Side-chain replacements in a minibinder against a GNAT family acetyltransferase

The starting design is a 93-residue helical minibinder modelled against a GNAT family acetyltransferase from a Lachnospiraceae bacterium.

Target: MAFHRKEFYSLLFYEYGEAYFASSDGMRARLAREPLQNVHWTPPDKRGPAVLLATWWTGPFAYAATPAEEMTSREFPYSEQGLDEAVAWLNGELDRYLAEKDRTQ

Starting design: SLEELEEEVKEALAEFDEQVAREFIALLRFLKRKYIAYIDDPSAYKSESALKKEMRELLNEFLSEYKDLSSSFRKEIEEEFDKFVDALIKEFN

Predicted starting complex, target first:
């Protein structure tokens, strides 16, 4: 597995409004709080529900330059357990991608 | 500048633990965004003192996440926090 859970920080990193970016073997990934905007200004009791949104893509460009239809996303609970689940999902997707890549080469 | 101070803080803390240092920098950037928003619209807080209290509470939350840090590392984090908040307030006053 190439996405290591310890490198994804604690949930607080995401609560501070940061997105985490990683790559492995041609797969690029992003993990962030959804919604992300203005979290610094919204009181906790007024933020509404949030999730961890994990996204991966294989194109050559960064997240902001990649069309949404080329990306695959999944929501996870906004918690430490959801963070564990998101990283596990990304590794499962990486394994599938690499298996398909090997079959077509 | 505040960007220079962020890098100095990151370098100082990275000698202890680089990943904790990077997450702490994320906290400092969050505090900067909060303070700038307060300057732009002061009605969000009863006072600057109330905002400073919230900033201290955020530090305590950060430190509670990292219970296993050495006492010297925790002290360094607290010192760098105080330096940054003082610089932040000075920058906009």
């Amino acid at each position: 597995m190439a996405f290591h859970r310890k490198e994804f920080y604690s949930l607080l990193f995401y609560e501070y409004g940061e997105a985490y970016f990683a790559s492995s073997d041609g797969m690029r990934a992003r993990l962030a709080r959804e919604p992300l905007q203005n979290v610094h200004w919204t009181p906790p009791d007024k933020r509404g529900p949030a999730v961890l949104l994990a996204t991966w893509w294989t194109g050559p460009f960064a997240y902001a330059a990649t069309p949404a239809e080329e990306m695959t996303s999944r929501e996870f609970p906004y918690s430490e357990q959801g963070l564990d689940e998101a990283v596990a999902w990304l590794n499962g997707e990486l394994d599938r991608y690499l298996a398909e890549k090997d079959r077509t080469q | 500048s505040l960007e220079e101070l962020e890098e100095e803080v990151k370098e100082a803390l990275a000698e202890f633990d680089e990943q904790v240092a990077r997450e702490f920098i994320a906290l400092l950037r969050f505090l900067k965004r909060k303070y700038i928003a307060y300057i732009d619209d002061p009605s969000a807080y009863k006072s600057e003192s109330a905002l400073k209290k919230e900033m201290r509470e955020l530090l305590n939350e950060f430190l509670s996440e990292y219970k296993d840090l050495s006492s010297s590392f925790r002290k360094e984090i607290e010192e760098e926090f105080d330096k940054f908040v003082d610089a932040l307030i000075k920058e906009f006053n």

Binder helix 2 supplies most of the interface, running from target Lys6 and Tyr9 past Phe13 and Tyr16 to His40 and Trp41. Helix 3 adds contacts around target Leu12. All structures and binding effects are computed estimates that await experimental confirmation. Each candidate is made from, and compared with, the best design so far, called the parent. Replacements always refer to the binder.

1. The candidate combines p.Glu23Asn, p.Ala37Gly and p.Tyr45Thr. Glu23 hydrogen-bonds to target Ser10 and packs against Tyr9 and Phe13, Ala37 meets target Trp41, and Tyr45 has no stable contact. In this binder, the set greatly reduces predicted binding. No reliable pose emerges. Shorter Asn may fail to reach target Ser10, and glycine may weaken helix 2, but their effects cannot be separated.

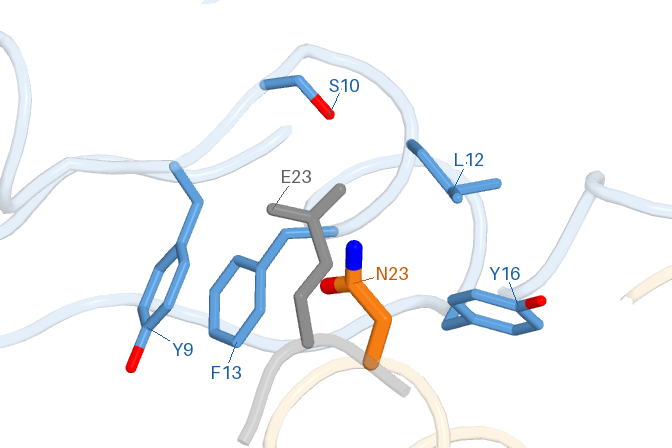
Close-up of p.Glu23Asn near target Tyr9, Ser10 and Phe13, with the old side chain gray, the new one orange and target residues blue. Throughout, dashed lines are the polar contacts of just the one model drawn; only those that persist from model to model count as bonds in the text.

2. The replacements p.Tyr45Phe and p.Ser72Ala each remove a hydroxyl from a residue with no lasting target contact. Against the parent, the pair likely loses on binding by a wide margin. Neither new residue engages the target, while binder Gln19 loses its hydrogen bond to target Glu7 and binder Ala26 leaves target Glu18. Local contacts do not explain these distant changes.

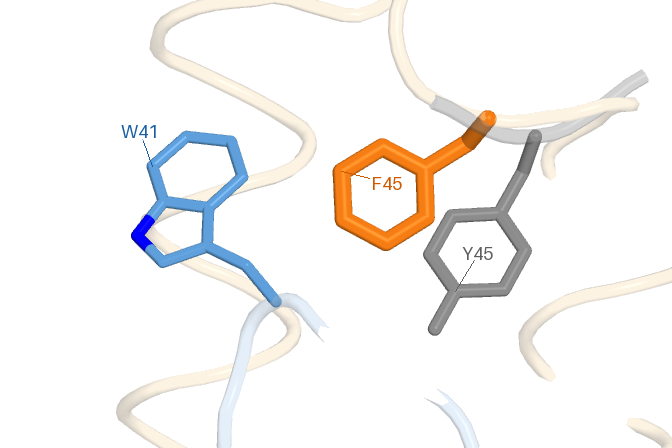
Position 45 in p.Tyr45Phe beside target Trp41, with the parent superposed on the new pose.

3. This candidate carries p.Ile25Val, p.Phe30Tyr and p.Ala44Leu. Only Phe30 consistently touches the target, at Tyr16, Val39 and His40. The computed outcome is positive for binding, and the candidate becomes the parent. Tyr30 keeps target Tyr16 and His40, gives up Val39 and hydrogen-bonds to Arg47. Leu44 grazes target Trp41 and Pro43, while Val25 makes no stable contact. A hydroxyl added to an already packed ring plausibly helps, although no replacement is isolated.

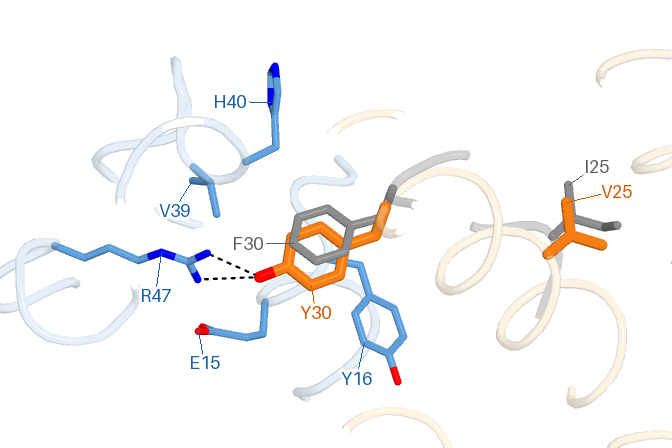
The p.Phe30Tyr and p.Ile25Val replacements, with target Tyr16, Val39, His40 and Arg47.

4. The replacement p.Val9Thr alters a helix 1 residue that does not engage the target. When it is introduced, predicted binding holds steady, and the parent is retained. Thr9 also stays off the interface, which probably explains why the similarly sized polar residue is tolerated.

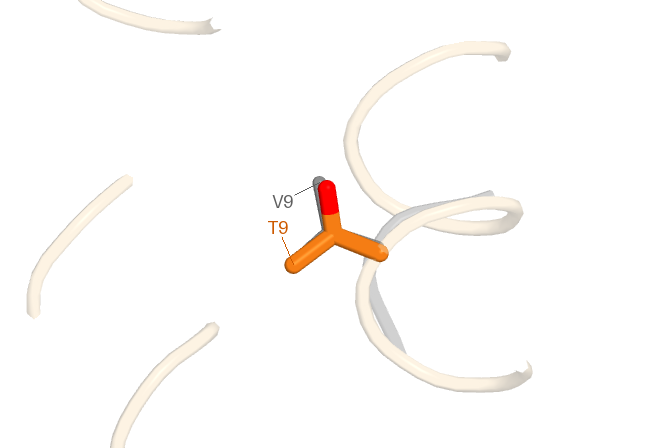
Close-up of p.Val9Thr, with no target residue near enough to draw.

5. In helix 3, p.Glu65Val replaces a residue that packs against target Ser10 and Leu12 and lies near target Glu80. The change is likely an improvement in binding and is carried forward. Val65 touches only target Leu12. It presumably offers that leucine a nonpolar partner while removing repulsion between neighbouring carboxylates.

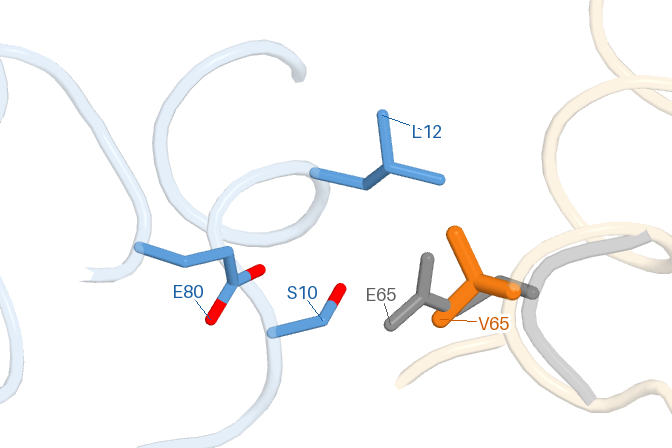
The p.Glu65Val replacement with target Ser10, Leu12 and Glu80.

6. The candidate joins p.Lys34Glu, p.Leu58Tyr and p.Tyr66Trp. Lys34 rests on target His40, close to the likewise positive Arg47. Leu58 has no stable contact, and Tyr66 brushes target Ser10. The prediction marks this set as unfavorable for binding. Glu34 hydrogen-bonds to target His40, Tyr58 packs against target Tyr16 and Trp41, and Trp66 still brushes Ser10. However, binder Tyr30, Arg33 and Ala37 lose their respective links to target Arg47, His40 and Trp41. The new contacts may displace more useful ones.

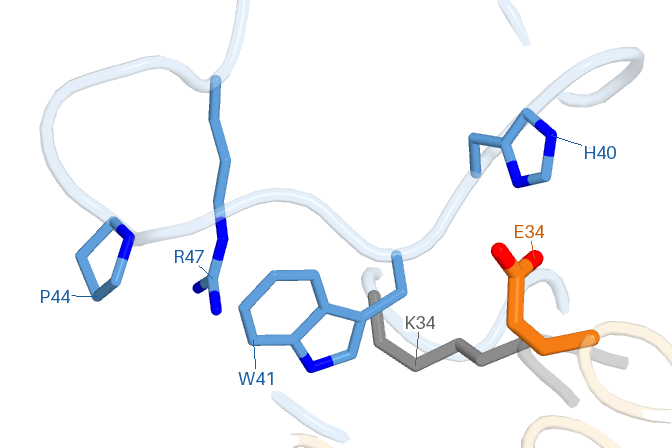
The p.Lys34Glu replacement near target His40, Trp41 and Arg47.

7. Here p.Tyr45Phe is made alone, at a loop residue still lacking a consistent target contact. In this binder, it does not appreciably alter predicted binding and is not retained. Phe45 only skims target His40. The hydroxyl appears dispensable here, so the loss in candidate 2 may reflect p.Ser72Ala, the pairing or the earlier parent.

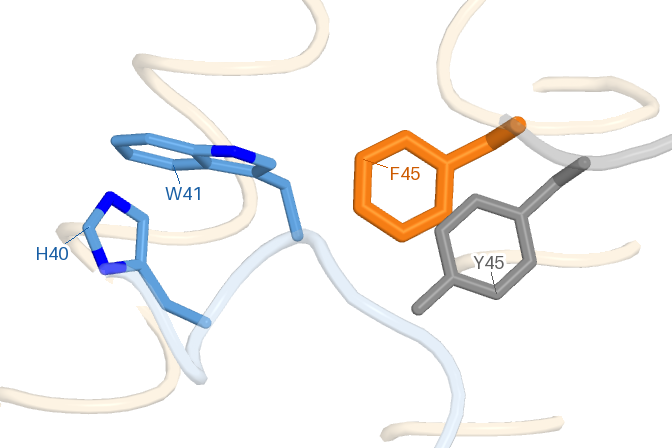
The p.Tyr45Phe replacement beside target His40 and Trp41.

8. The replacements are p.Leu27Lys, p.Lys34Leu and p.Leu44Pro. Leu27 packs against target Tyr16, Lys34 meets target His40, and Leu44 lightly touches target Trp41 and Pro43. Against the parent, the set likely loses heavily on binding. The complex cannot be placed with confidence. A charge at a nonpolar contact or a proline constraining the loop could each be responsible.

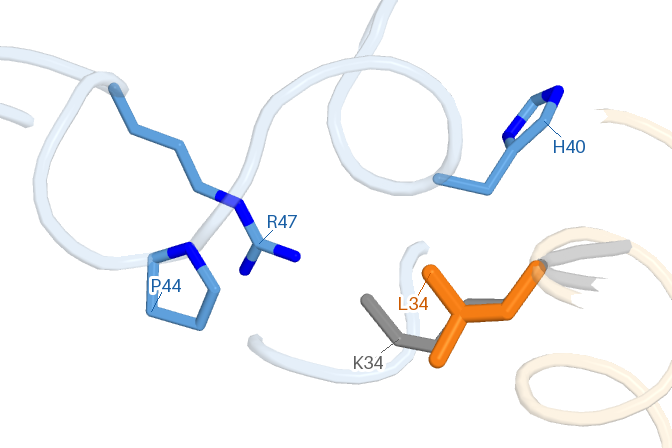
The p.Lys34Leu variant overlaid on the parent's pose, near target His40, Pro44 and Arg47.

9. The replacements p.Tyr30Phe, p.Leu44Ala and p.Val65Glu restore starting residues. Tyr30 contacts target Tyr16, His40 and Arg47, Leu44 grazes target Trp41 and Pro43, and Val65 meets target Leu12. The computed outcome is negative for binding. Phe30 regains target Val39 but cannot hydrogen-bond to Arg47, Ala44 brushes only target Trp41, and Glu65 again approaches target Glu80. This agrees with candidates 3 and 5 without apportioning the effect.

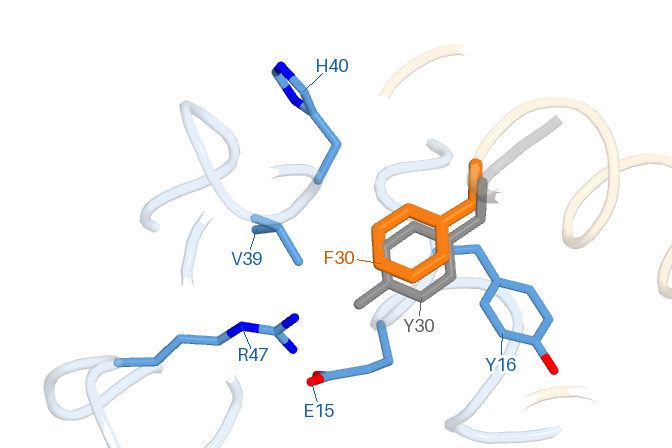
The p.Tyr30Phe replacement among target Tyr16, Val39, His40 and Arg47.

10. This candidate pairs p.Glu54Thr with p.Phe62Lys. Glu54 has slight contact with target Pro44, as Phe62 does with target Leu12 and Tyr16. When both are introduced, predicted binding declines sharply. No dependable pose is obtained. Lysine probably suits this nonpolar patch poorly and may disturb the binder's own packing, though Thr54 could contribute.

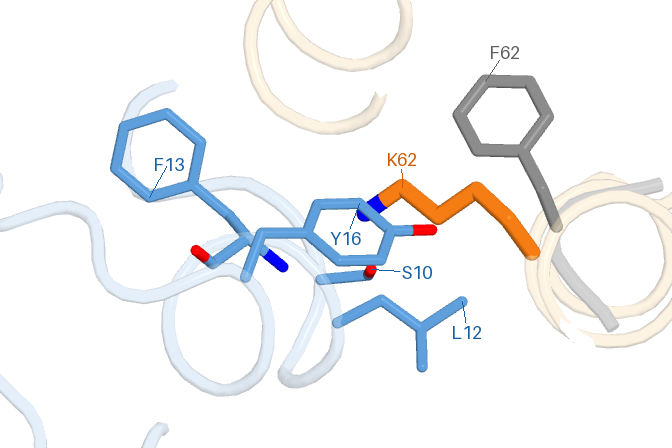
The p.Phe62Lys variant overlaid on the parent's pose, near target Leu12 and Tyr16.

11. The replacement p.Met55Val shortens a helix 3 residue with no persistent target contact. It is likely a wash for binding, and the parent stands. Val55 also stays clear of the target, consistent with little role in recognition.

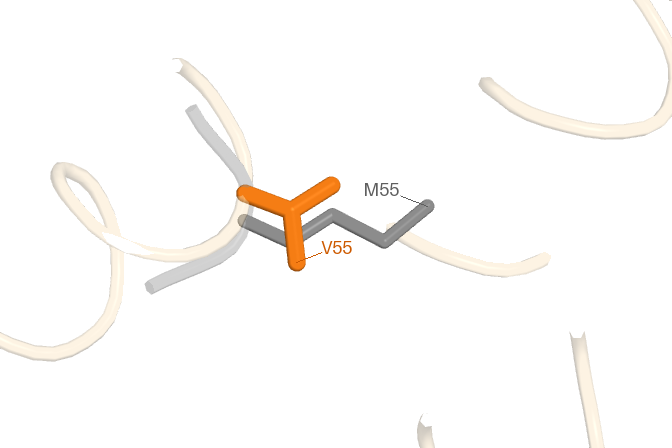
Close-up of p.Met55Val, with no target residue within drawing range.

12. The candidate combines p.Gln19Trp, p.Arg22Ile and p.Glu23Tyr. All three parent residues pack against target Tyr9. Gln19 also hydrogen-bonds to the target backbone at Lys6 and Glu7, and Glu23 to both backbone and side chain of Ser10. The prediction marks the set as strongly unfavorable for binding. No credible pose results. Large rings probably cannot reproduce these closely fitted polar contacts.

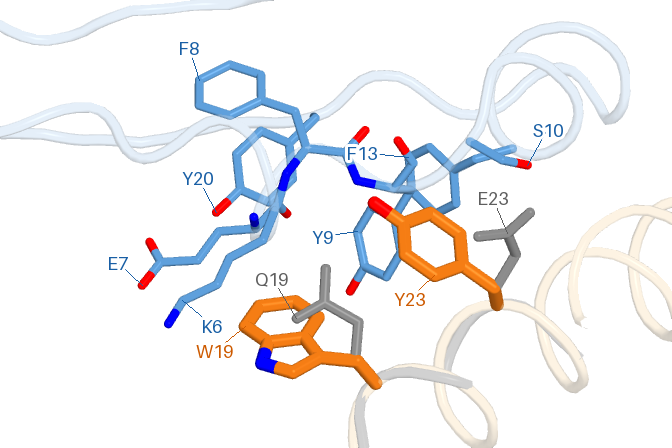
The variant with p.Glu23Tyr and p.Gln19Trp overlaid on the parent's pose, near target Lys6, Glu7, Tyr9 and Ser10.

13. The replacements are p.Ala37Gly, p.Leu58Tyr and p.Phe62Tyr. Ala37 sits against target Trp41, Leu58 lacks a stable contact, and Phe62 skims target Leu12 and Tyr16. In this binder, they greatly reduce predicted binding. Gly37 loses target Trp41, Tyr58 merely grazes target Pro44, and Tyr62 retains the same light contacts. The missing methyl or crowding within the binder may matter, but contacts hardly explain so large a decline.

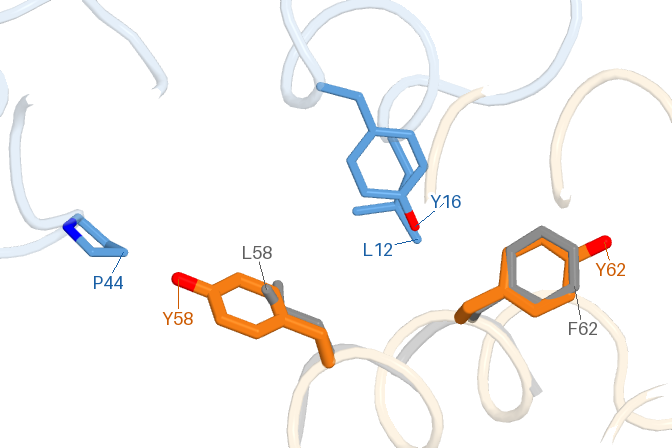
The p.Phe62Tyr and p.Leu58Tyr replacements with target Leu12, Tyr16 and Pro44.

14. This candidate carries p.Glu23Arg, p.Leu27Met and p.Phe62Tyr. Glu23 hydrogen-bonds to target Ser10, Leu27 meets target Tyr16, and Phe62 brushes target Leu12 and Tyr16. Against the parent, it likely loses badly on binding. Its placement is unresolved. Arginine cannot accept hydrogen bonds as a carboxylate does, a plausible cause, although Tyr62 also appears in the preceding decline.

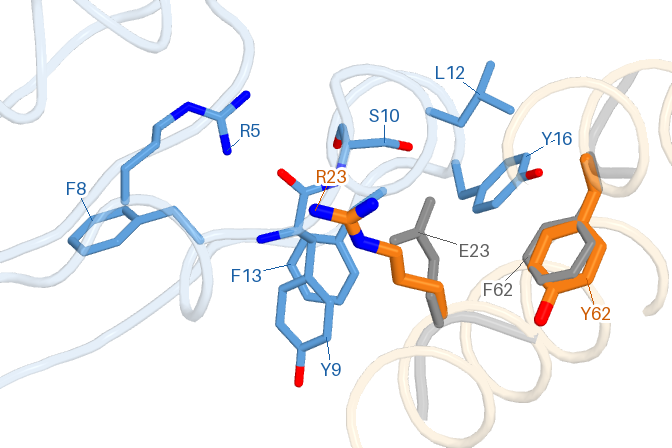
The variant with p.Glu23Arg and p.Phe62Tyr overlaid on the parent's pose, near target Tyr9, Ser10, Phe13 and Tyr16.

15. The candidate pairs p.Lys34Met with p.Tyr45Phe. Lys34 lies on target His40 near Arg47, and Tyr45 has no regular target partner. The computed outcome is positive for binding, and both are carried forward. Met34 and Phe45 pack against target Trp41, which binder Tyr30 now also touches and hydrogen-bonds to. Binder Ala26 gains target Tyr16. Binder Tyr30 and Arg33 release target His40, and Arg33 loses its salt bridge to target Glu18. Enclosing the tryptophan and removing a charge near Arg47 apparently outweigh these losses. Because Phe45 alone is neutral, Met34 or the pairing probably accounts for the gain.

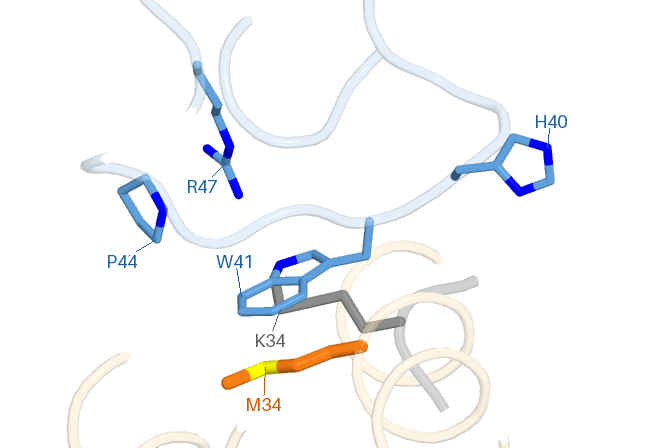
The p.Lys34Met replacement with target His40, Trp41 and Arg47.

16. The replacements are p.Glu23Lys and p.Phe45Tyr. Glu23 still bonds to target Ser10 beside Tyr9 and Phe13, and Phe45 packs against target Trp41. When both are introduced, predicted binding declines steeply. No trustworthy pose remains. Since earlier parents accommodate Tyr45, loss of the carboxylate is the likelier cause.

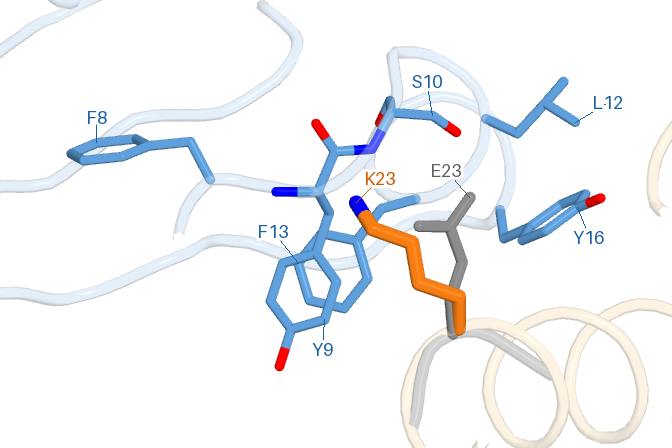
The p.Glu23Lys variant overlaid on the parent's pose, near target Tyr9, Ser10 and Phe13.

Candidate 15 is the best design overall, with a confidently modelled interface and predicted binding far better than the start. It carries p.Ile25Val, p.Phe30Tyr, p.Lys34Met, p.Ala44Leu, p.Tyr45Phe and p.Glu65Val.

Final design: SLEELEEEVKEALAEFDEQVAREFVALLRYLKRMYIAYIDDPSLFKSESALKKEMRELLNEFLSVYKDLSSSFRKEIEEEFDKFVDALIKEFN

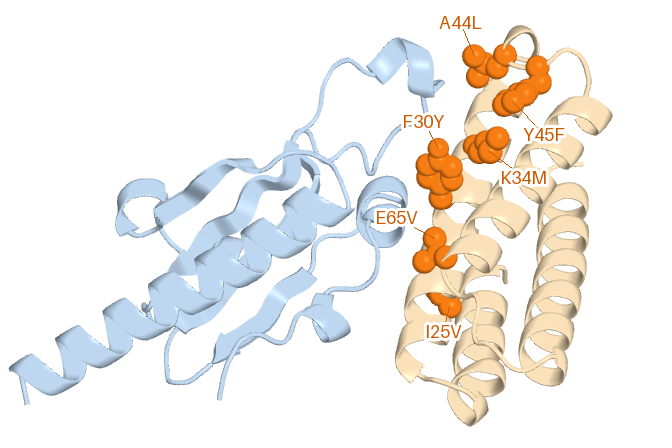
The final complex, with the target pale blue, the binder pale orange and side chains differing from the start as orange spheres.

The predictions favor a polar anchor at one end of helix 2: binder Glu23 bonded to target Ser10, with Gln19 at the target backbone and Arg22 against target Tyr9 and Phe13. Every candidate replacing Glu23 loses a reliable pose, though none changes it alone. In the middle, they favor nonpolar Ala26, Leu27 and Phe62 around target Tyr16, with binder Arg33 bonded to its backbone and Arg29 paired with target Glu18. At the far end, binder Tyr30 bonds to target Trp41 and Arg47, while hydrophobic Met34, Ala37, Leu44 and Phe45 surround Trp41. Target Leu12 appears to prefer a small nonpolar residue at binder position 65.

The predictions disfavor like charges near target Glu80 and, less certainly, Arg47. On evidence from combined replacements only, they also disfavor lysine at binder positions 27 or 62, glycine at 37, tyrosine at 58 or 62, and bulky rings at the polar anchor.